The target is nicotinate-nucleotide adenylyltransferase from Bacteroidota, or possibly one domain of it. Its binding site spans a sheet rich in aromatic and aliphatic side chains, a neighbouring helix and several loops, with charged residues around the rim.

Target sequence: MKQVKSFLLLGVLIAGAATHSMAQDEKTLPEVRVIANTYKYLRAVDNKDMPPPVKLLERKAAEYDIKNSEYYDDDNVTYYVSFYLPEGFVLAVYDQDGKLLRTAERYKNIALPPAITKAVGKRYPNWSISKDVYLVTYEDASGAKRDYKLILQNGSKRIRAKLNEEGTFLD

Starting design, an 82-residue minibinder: EEEEDEELEELLKKFGGLGPDDLFKLILQSDDDDFDSPEFFLELLLAAAKGNNVNVVEVREEYDEDSDAEIEIIIFSERKDQ

Co-folded model of the target and the binder:
């Protein structure tokens, strides 16, 4: 019984514009490069262990069509679009053709994959994880990288730890 | 009053001259709990944009039917003459 979905859709994902039928010379094939770039991004960042908010924001960043948006302007060369939920956010950078160039993501207090919790339990057996931050960076040239920043607590003592996605500590 | 938000003013002093690429470093490297807040990150984005030749467009809410979630979306852009 959700009756508010229409107005939210109008804010960003205006699908009303037919694809640009303007300049019809497809010498560069920019639309093909954007589609291929989107698949490359999603394959790089997709992680089956991540909860819905992470997957949602990554999908929104991949699907966002700045070139056909109401915010597009031929005088602009780069667009920075950020997508927010209470759990975290994605900052995405697109060029003037709509190609996704890079992203950075930060999420707080998500459920940690077993590789992370096991590594922490092994190295810090008497400590608990009081806070976690999930970080993802993507660049078209280098692909995706995932890291975790943790705050561990033992009584009144707190320490910070950073791990990669394999559970290796990054001191 | 409270509008001279000490943290915001300090951010503007430190980050007002930052380029957009510096935002990526802050997102990935900061241990500051304030970066967990979307509102704080928005203020940081605006401070960086103020120091650069960019247009800021703010679009605040989008409802996603599949996830039953509201998403805030903020857009800014760099112009040709950097």

All structures and binding effects here are computed, not measured. Each mutant is made from the current lead, initially the starting design, and its mutations carry forward only if it is predicted to bind better. Mutations always refer to the binder.

## D68N/F76H

Q: Is D68N/F76H likely to hurt the interaction?

A: No, predicted binding stays about the same. Position 68 has no steady contact either way. On the binder's second strand, H76 keeps the backbone pairing and side-chain contact with target Y80, suggesting that another flat ring can serve here.

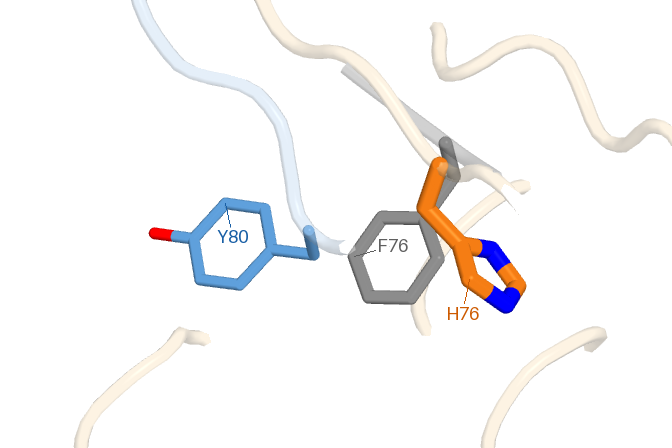
F76H beside target Y80, with the old side chain gray, the new one orange and target residues blue. The close-ups each come from a single predicted structure, whose polar contacts are dashed; the text counts only contacts that most of the models share.

## P38N/E62F

Q: Should I expect P38N/E62F to boost binding?

A: No, expect little change. In the binder's third helix, N38 still meets target Y84, adding contact with G88 and a hydrogen bond to the L85 backbone. On the first strand, F62 gives up the salt bridge to target K60. Gain and loss may cancel.

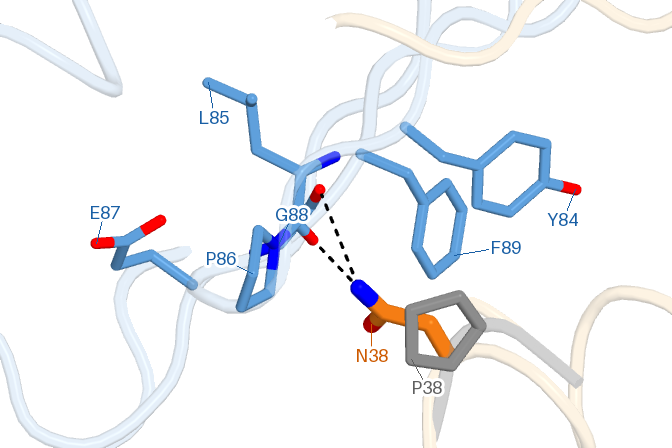
P38N near target Y84, L85 and G88.

## V59E/Y63E

Q: After V59E/Y63E, does the binder attach better?

A: No, it is modelled to attach about as before. Both positions lie on the first strand: 59 remains peripheral, while E63 gains contact with target L56. Binder E61 replaces E62 and D64 in pairing with target K60, so these acids seem interchangeable.

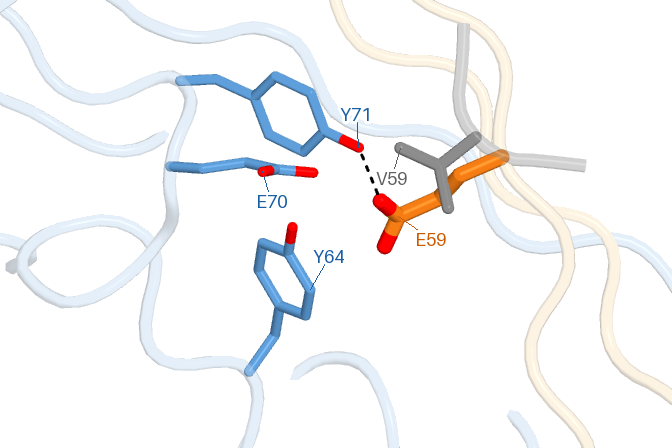
V59E near target Y64, E70 and Y71, with the old binder laid onto the new pose.

## I71M/R79H

Q: Is I71M/R79H expected to keep, gain or lose binding?

A: It is likely to keep it. Flexible M71 holds isoleucine's place against target L56, K60, F83 and L85 and also reaches L57. At the second strand's end, H79 loses the salt bridge to target D75, with no evident net cost.

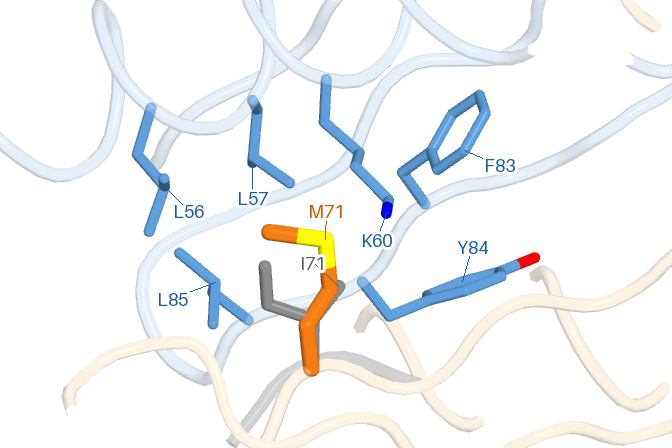
I71M among target L56, L57, K60, F83 and L85.

## S30T/E65Q

Q: Following S30T/E65Q, how does the binder compare with the current lead?

A: It is predicted to bind comparably. Both mutations fall in loops. T30 keeps a backbone hydrogen bond to target R106 but loses the one to K149, and position 65 has no lasting contact before or after.

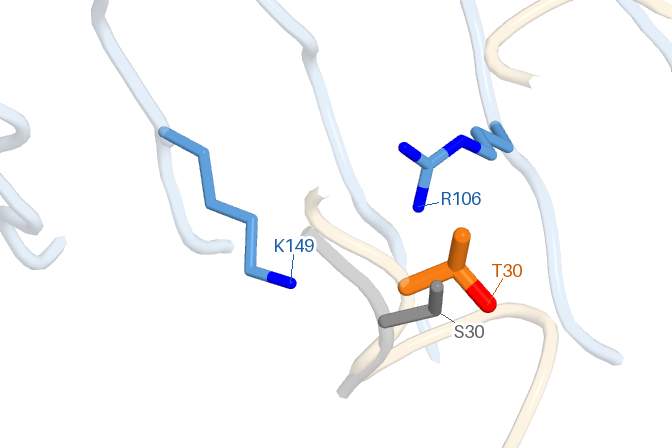
S30T beside target R106 and K149.

## P38L/D64Y

Q: Is P38L/D64Y a stronger binder?

A: No, it is computed to bind about as well. L38 rests against target Y84 as proline does. Y64 loses the aspartate's contact with target L56 and its salt bridge to K60, which therefore look dispensable.

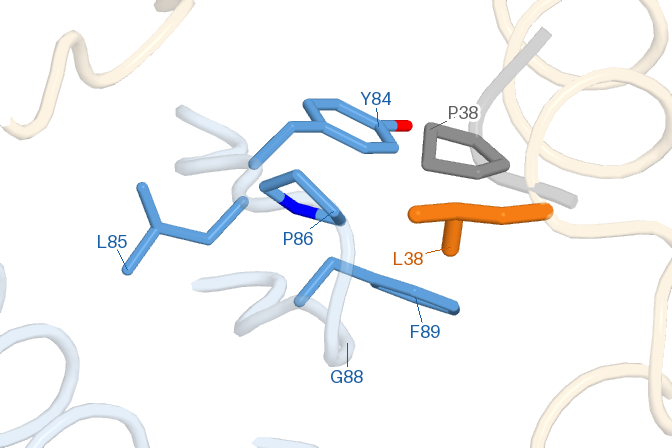
P38L beside target Y84 and the nearby P86 and G88.

## L28I/D64E

Q: Is L28I/D64E likely to weaken the interaction?

A: No, it probably stays the same. In the second helix, the similarly hydrophobic I28 still meets target A104, L135 and T137, and its backbone gains a hydrogen bond to K149. E64 keeps the negative charge but loses contact with target L56 and K60.

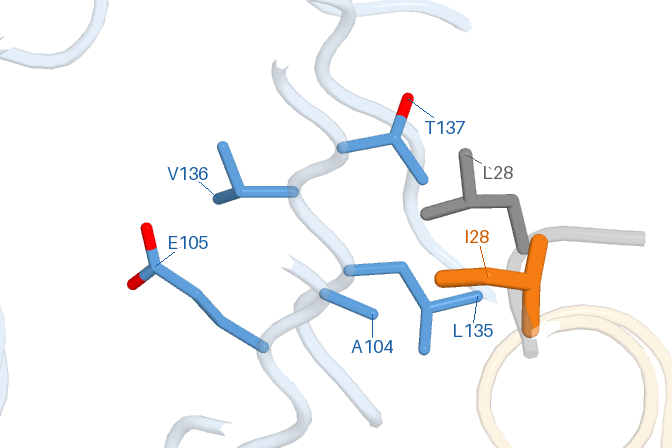
L28I against target A104, L135 and T137.

## F24W/D36S

Q: Should I expect F24W/D36S to improve binding?

A: No, expect much the same. W24, in the second helix, covers the same target patch as phenylalanine: L91, V93, R102, T103 and A104. The patch apparently has room for a larger ring. Loop residue S36 loses the salt bridges to target R106 and K131.

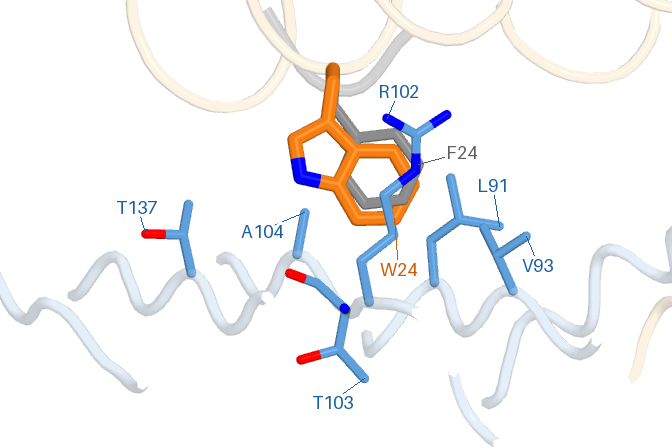
F24W against target L91, V93, R102, T103 and A104.

## Q29Y/I74R

Q: Does Q29Y/I74R make the binder attach better?

A: No, predicted attachment is about unchanged. Y29, ending the second helix, retains a backbone hydrogen bond to target K149. R74 still pairs with the backbone of target S82 and touches Y84, though another hydrogen bond to S82 disappears. Reliance on the backbone may explain this tolerance.

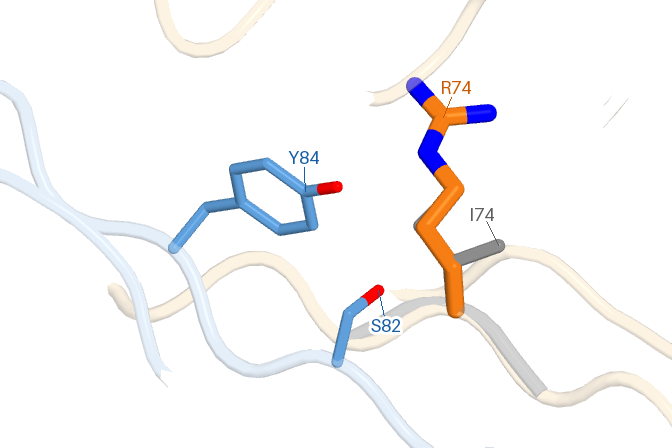
I74R beside target S82 and Y84.

## E62P/I71L

Q: Should E62P/I71L keep, gain or lose binding?

A: It is expected to keep it. P62 cannot form the salt bridge to target K60. L71 stays against target K60, F83 and L85 but leaves L56, which binder Y63 now touches, perhaps compensating.

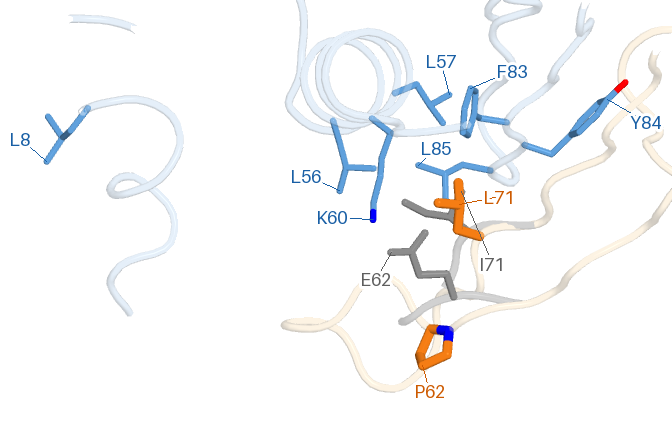
I71L and E62P near target L56, K60, F83 and L85.

## L28Q/K80N

Q: How does L28Q/K80N compare with the current lead?

A: Its modelled binding is comparable. Q28 leaves target A104, keeps L135 and T137, and adds hydrogen bonds involving the E105 backbone and K149, so this spot seems to accept polarity. Near the binder's end, N80 retains backbone pairing with target D75 and contact with V77 but loses the hydrogen bond to D74.

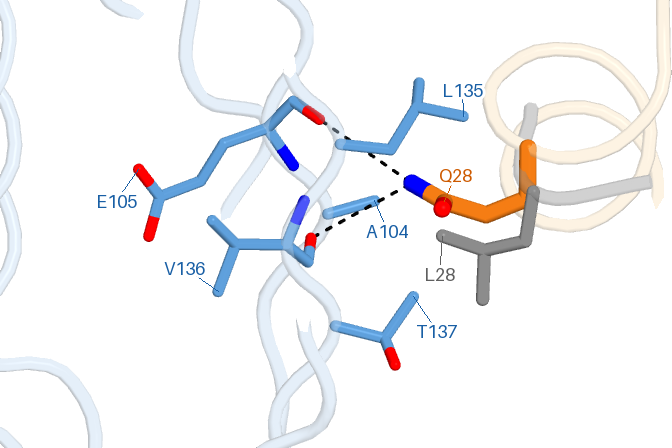
L28Q near target A104, E105, L135 and T137.

## D36E/R79A

Q: Does D36E/R79A bind more strongly?

A: No, it is predicted to bind about as well. E36 trades salt bridges with target R106 and K131 for a backbone hydrogen bond to K108, and A79 drops the bridge to target D75. Such rim charge pairs may be worth little because water competes for them.

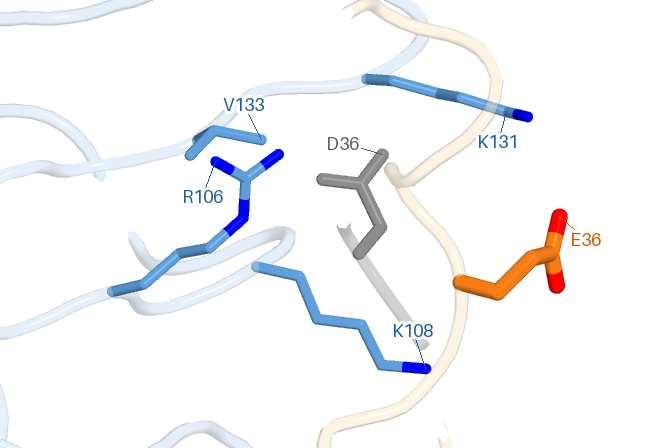
D36E near target R106, K108 and K131.

## E61R/D64N

Q: Is E61R/D64N likely to harm binding?

A: No, it probably stays level. Position 61 has no steady contact with either charge. Neutral N64 still touches target L56 but lets go of K60, while binder R60 gains a salt bridge to target E70.

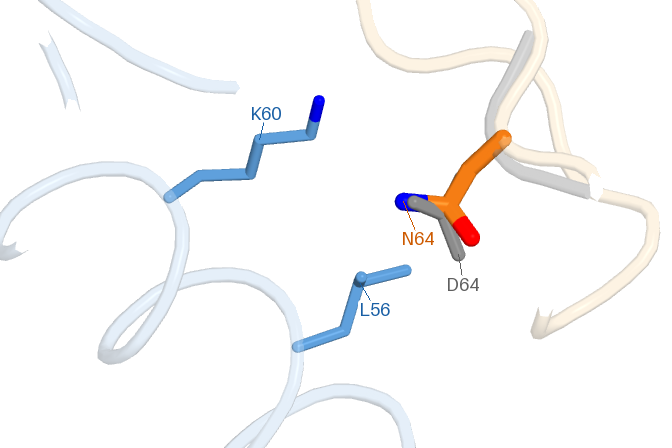
D64N beside target L56 and K60.

## E39R/S77A

Q: Should I expect E39R/S77A to boost binding?

A: Yes, a boost is predicted, and this mutant becomes the current lead. Position 39, in the third helix, stays clear of the target. A77 loses serine's hydrogen bond to target N76 but remains against N76 and Y79, and binder E78 gains contact with target V77. A methyl group may suit this spot, or R39 may offset the binder's negative charge; neither mutation is tested alone.

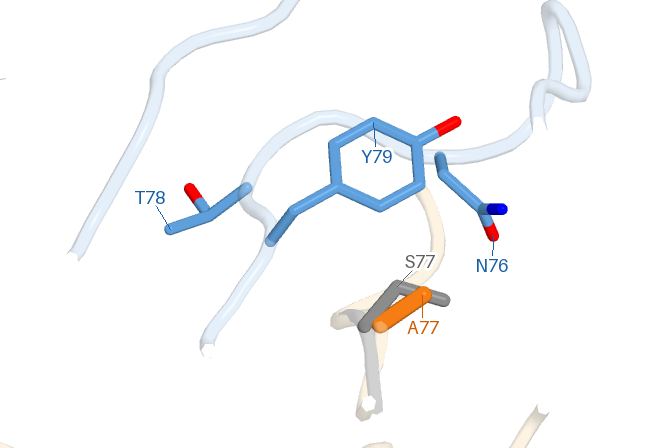
S77A beside target N76, T78 and Y79.

## R60K/E70P

Q: After R60K/E70P, does the binder attach better?

A: Yes, it is modelled to attach better and becomes the current lead. Binder K60 only grazes target Y71, much as arginine does, and P70, like glutamate, only brushes target Y84 and L85. Binder A69 gains contact with target P86, while I71 loses L57. Proline may steady the start of the second strand, but the contacts leave the cause open.

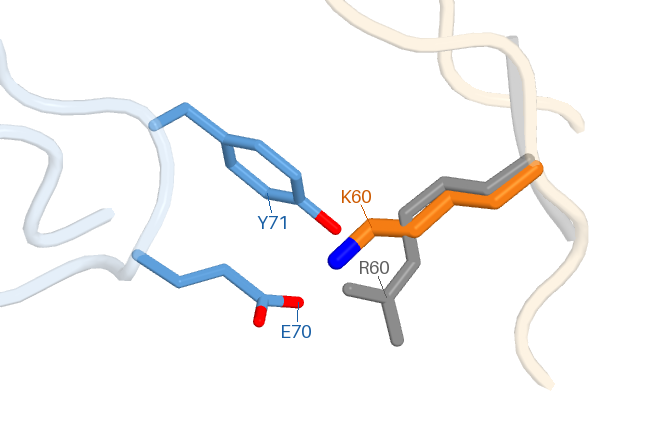
R60K near target E70 and Y71.

## D68G/I74L

Q: Is D68G/I74L expected to keep, gain or lose binding?

A: It is likely to gain binding, and it becomes the current lead. Position 68 still lacks steady contact, and L74 keeps the backbone pairing with target S82. Elsewhere, binder D33 switches from target K131 to R160, P38 moves from Y84 to G88, and F41 reaches R106. Glycine might ease the turn into the second strand, though neither mutation can be credited separately.

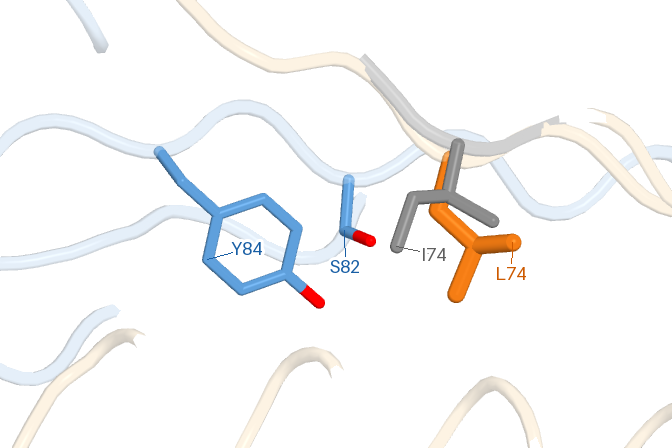
I74L beside target S82 and Y84.

## G16P/N55K

Q: Following G16P/N55K, how does the binder compare with the current lead?

A: It is predicted to bind far worse, so the lead stays. Both mutations lie in loops. K55 loses asparagine's hydrogen bond to target N76, and binder F41 leaves target R106. Position 16 has no steady contact either way, but rigid proline could distort a turn that needs glycine. Either mutation could be responsible.

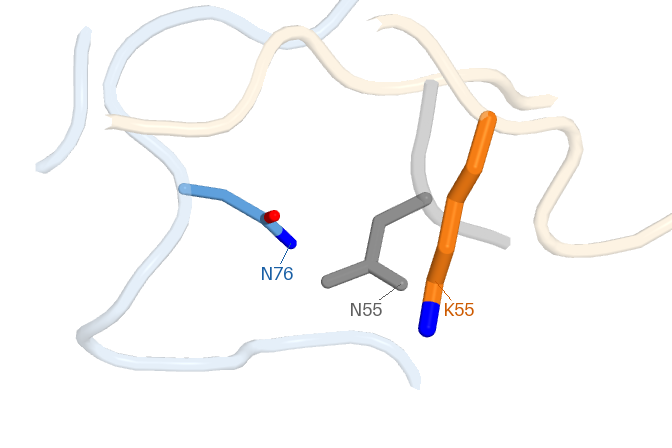
N55K beside target N76.

## L74F/F76G

Q: Is L74F/F76G a stronger binder?

A: No, it is computed to be weaker and is set aside. Backbone pairing with target S82 and Y80 survives, but G76 has no side chain to lay against Y80, and binder N55 and V56 lose target N76 and Y71. Since histidine at 76 is tolerated, the missing ring or a floppier strand is a plausible cause, although bulky F74 may contribute.

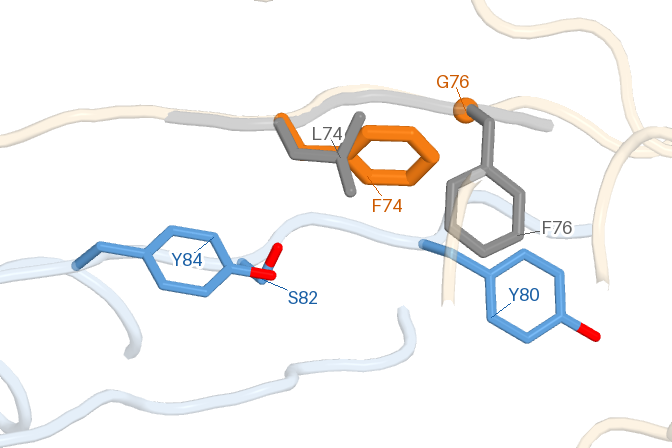
L74F and F76G along target Y80, S82 and Y84.

## What this target wants

The best design carries E39R/R60K/D68G/E70P/I74L/S77A. It has a confidently modelled interface and is predicted to bind far better than the start.

Final sequence: EEEEDEELEELLKKFGGLGPDDLFKLILQSDDDDFDSPRFFLELLLAAAKGNNVNVVEVKEEYDEDSGAPIEILIFAERKDQ

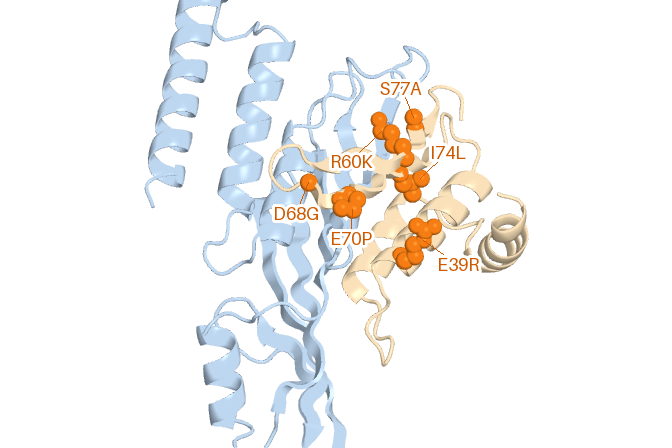
The whole final complex, with the target pale blue, the binder pale orange and side chains that differ from the start as orange spheres.

The predictions favor a binder strand that pairs through residues 72, 74, 76 and 78 with the target's edge from V77 to Y84. Along it, they favor hydrophobic side chains at 71, 73 and 75, facing target F83, L85 and V81, a ring at 76 against Y80, and alanine at 77 beside Y79. The second helix supplies another anchor, with an aromatic residue at 24 and aliphatic I27 covering the patch around target L91 and A104, supported by binder F41 against target F89.

Binder positions 28 and 38 accept polar or hydrophobic side chains, and the salt bridges from 36, 62, 64 and 79 appear optional. The predicted gains come in pairs, E39R/S77A, R60K/E70P and D68G/I74L, each removing an acid that makes little or no target contact, though similar removals elsewhere bring no gain. The predictions favor keeping binder G16, N55 and the ring at 76, and avoiding G16P/N55K and L74F/F76G.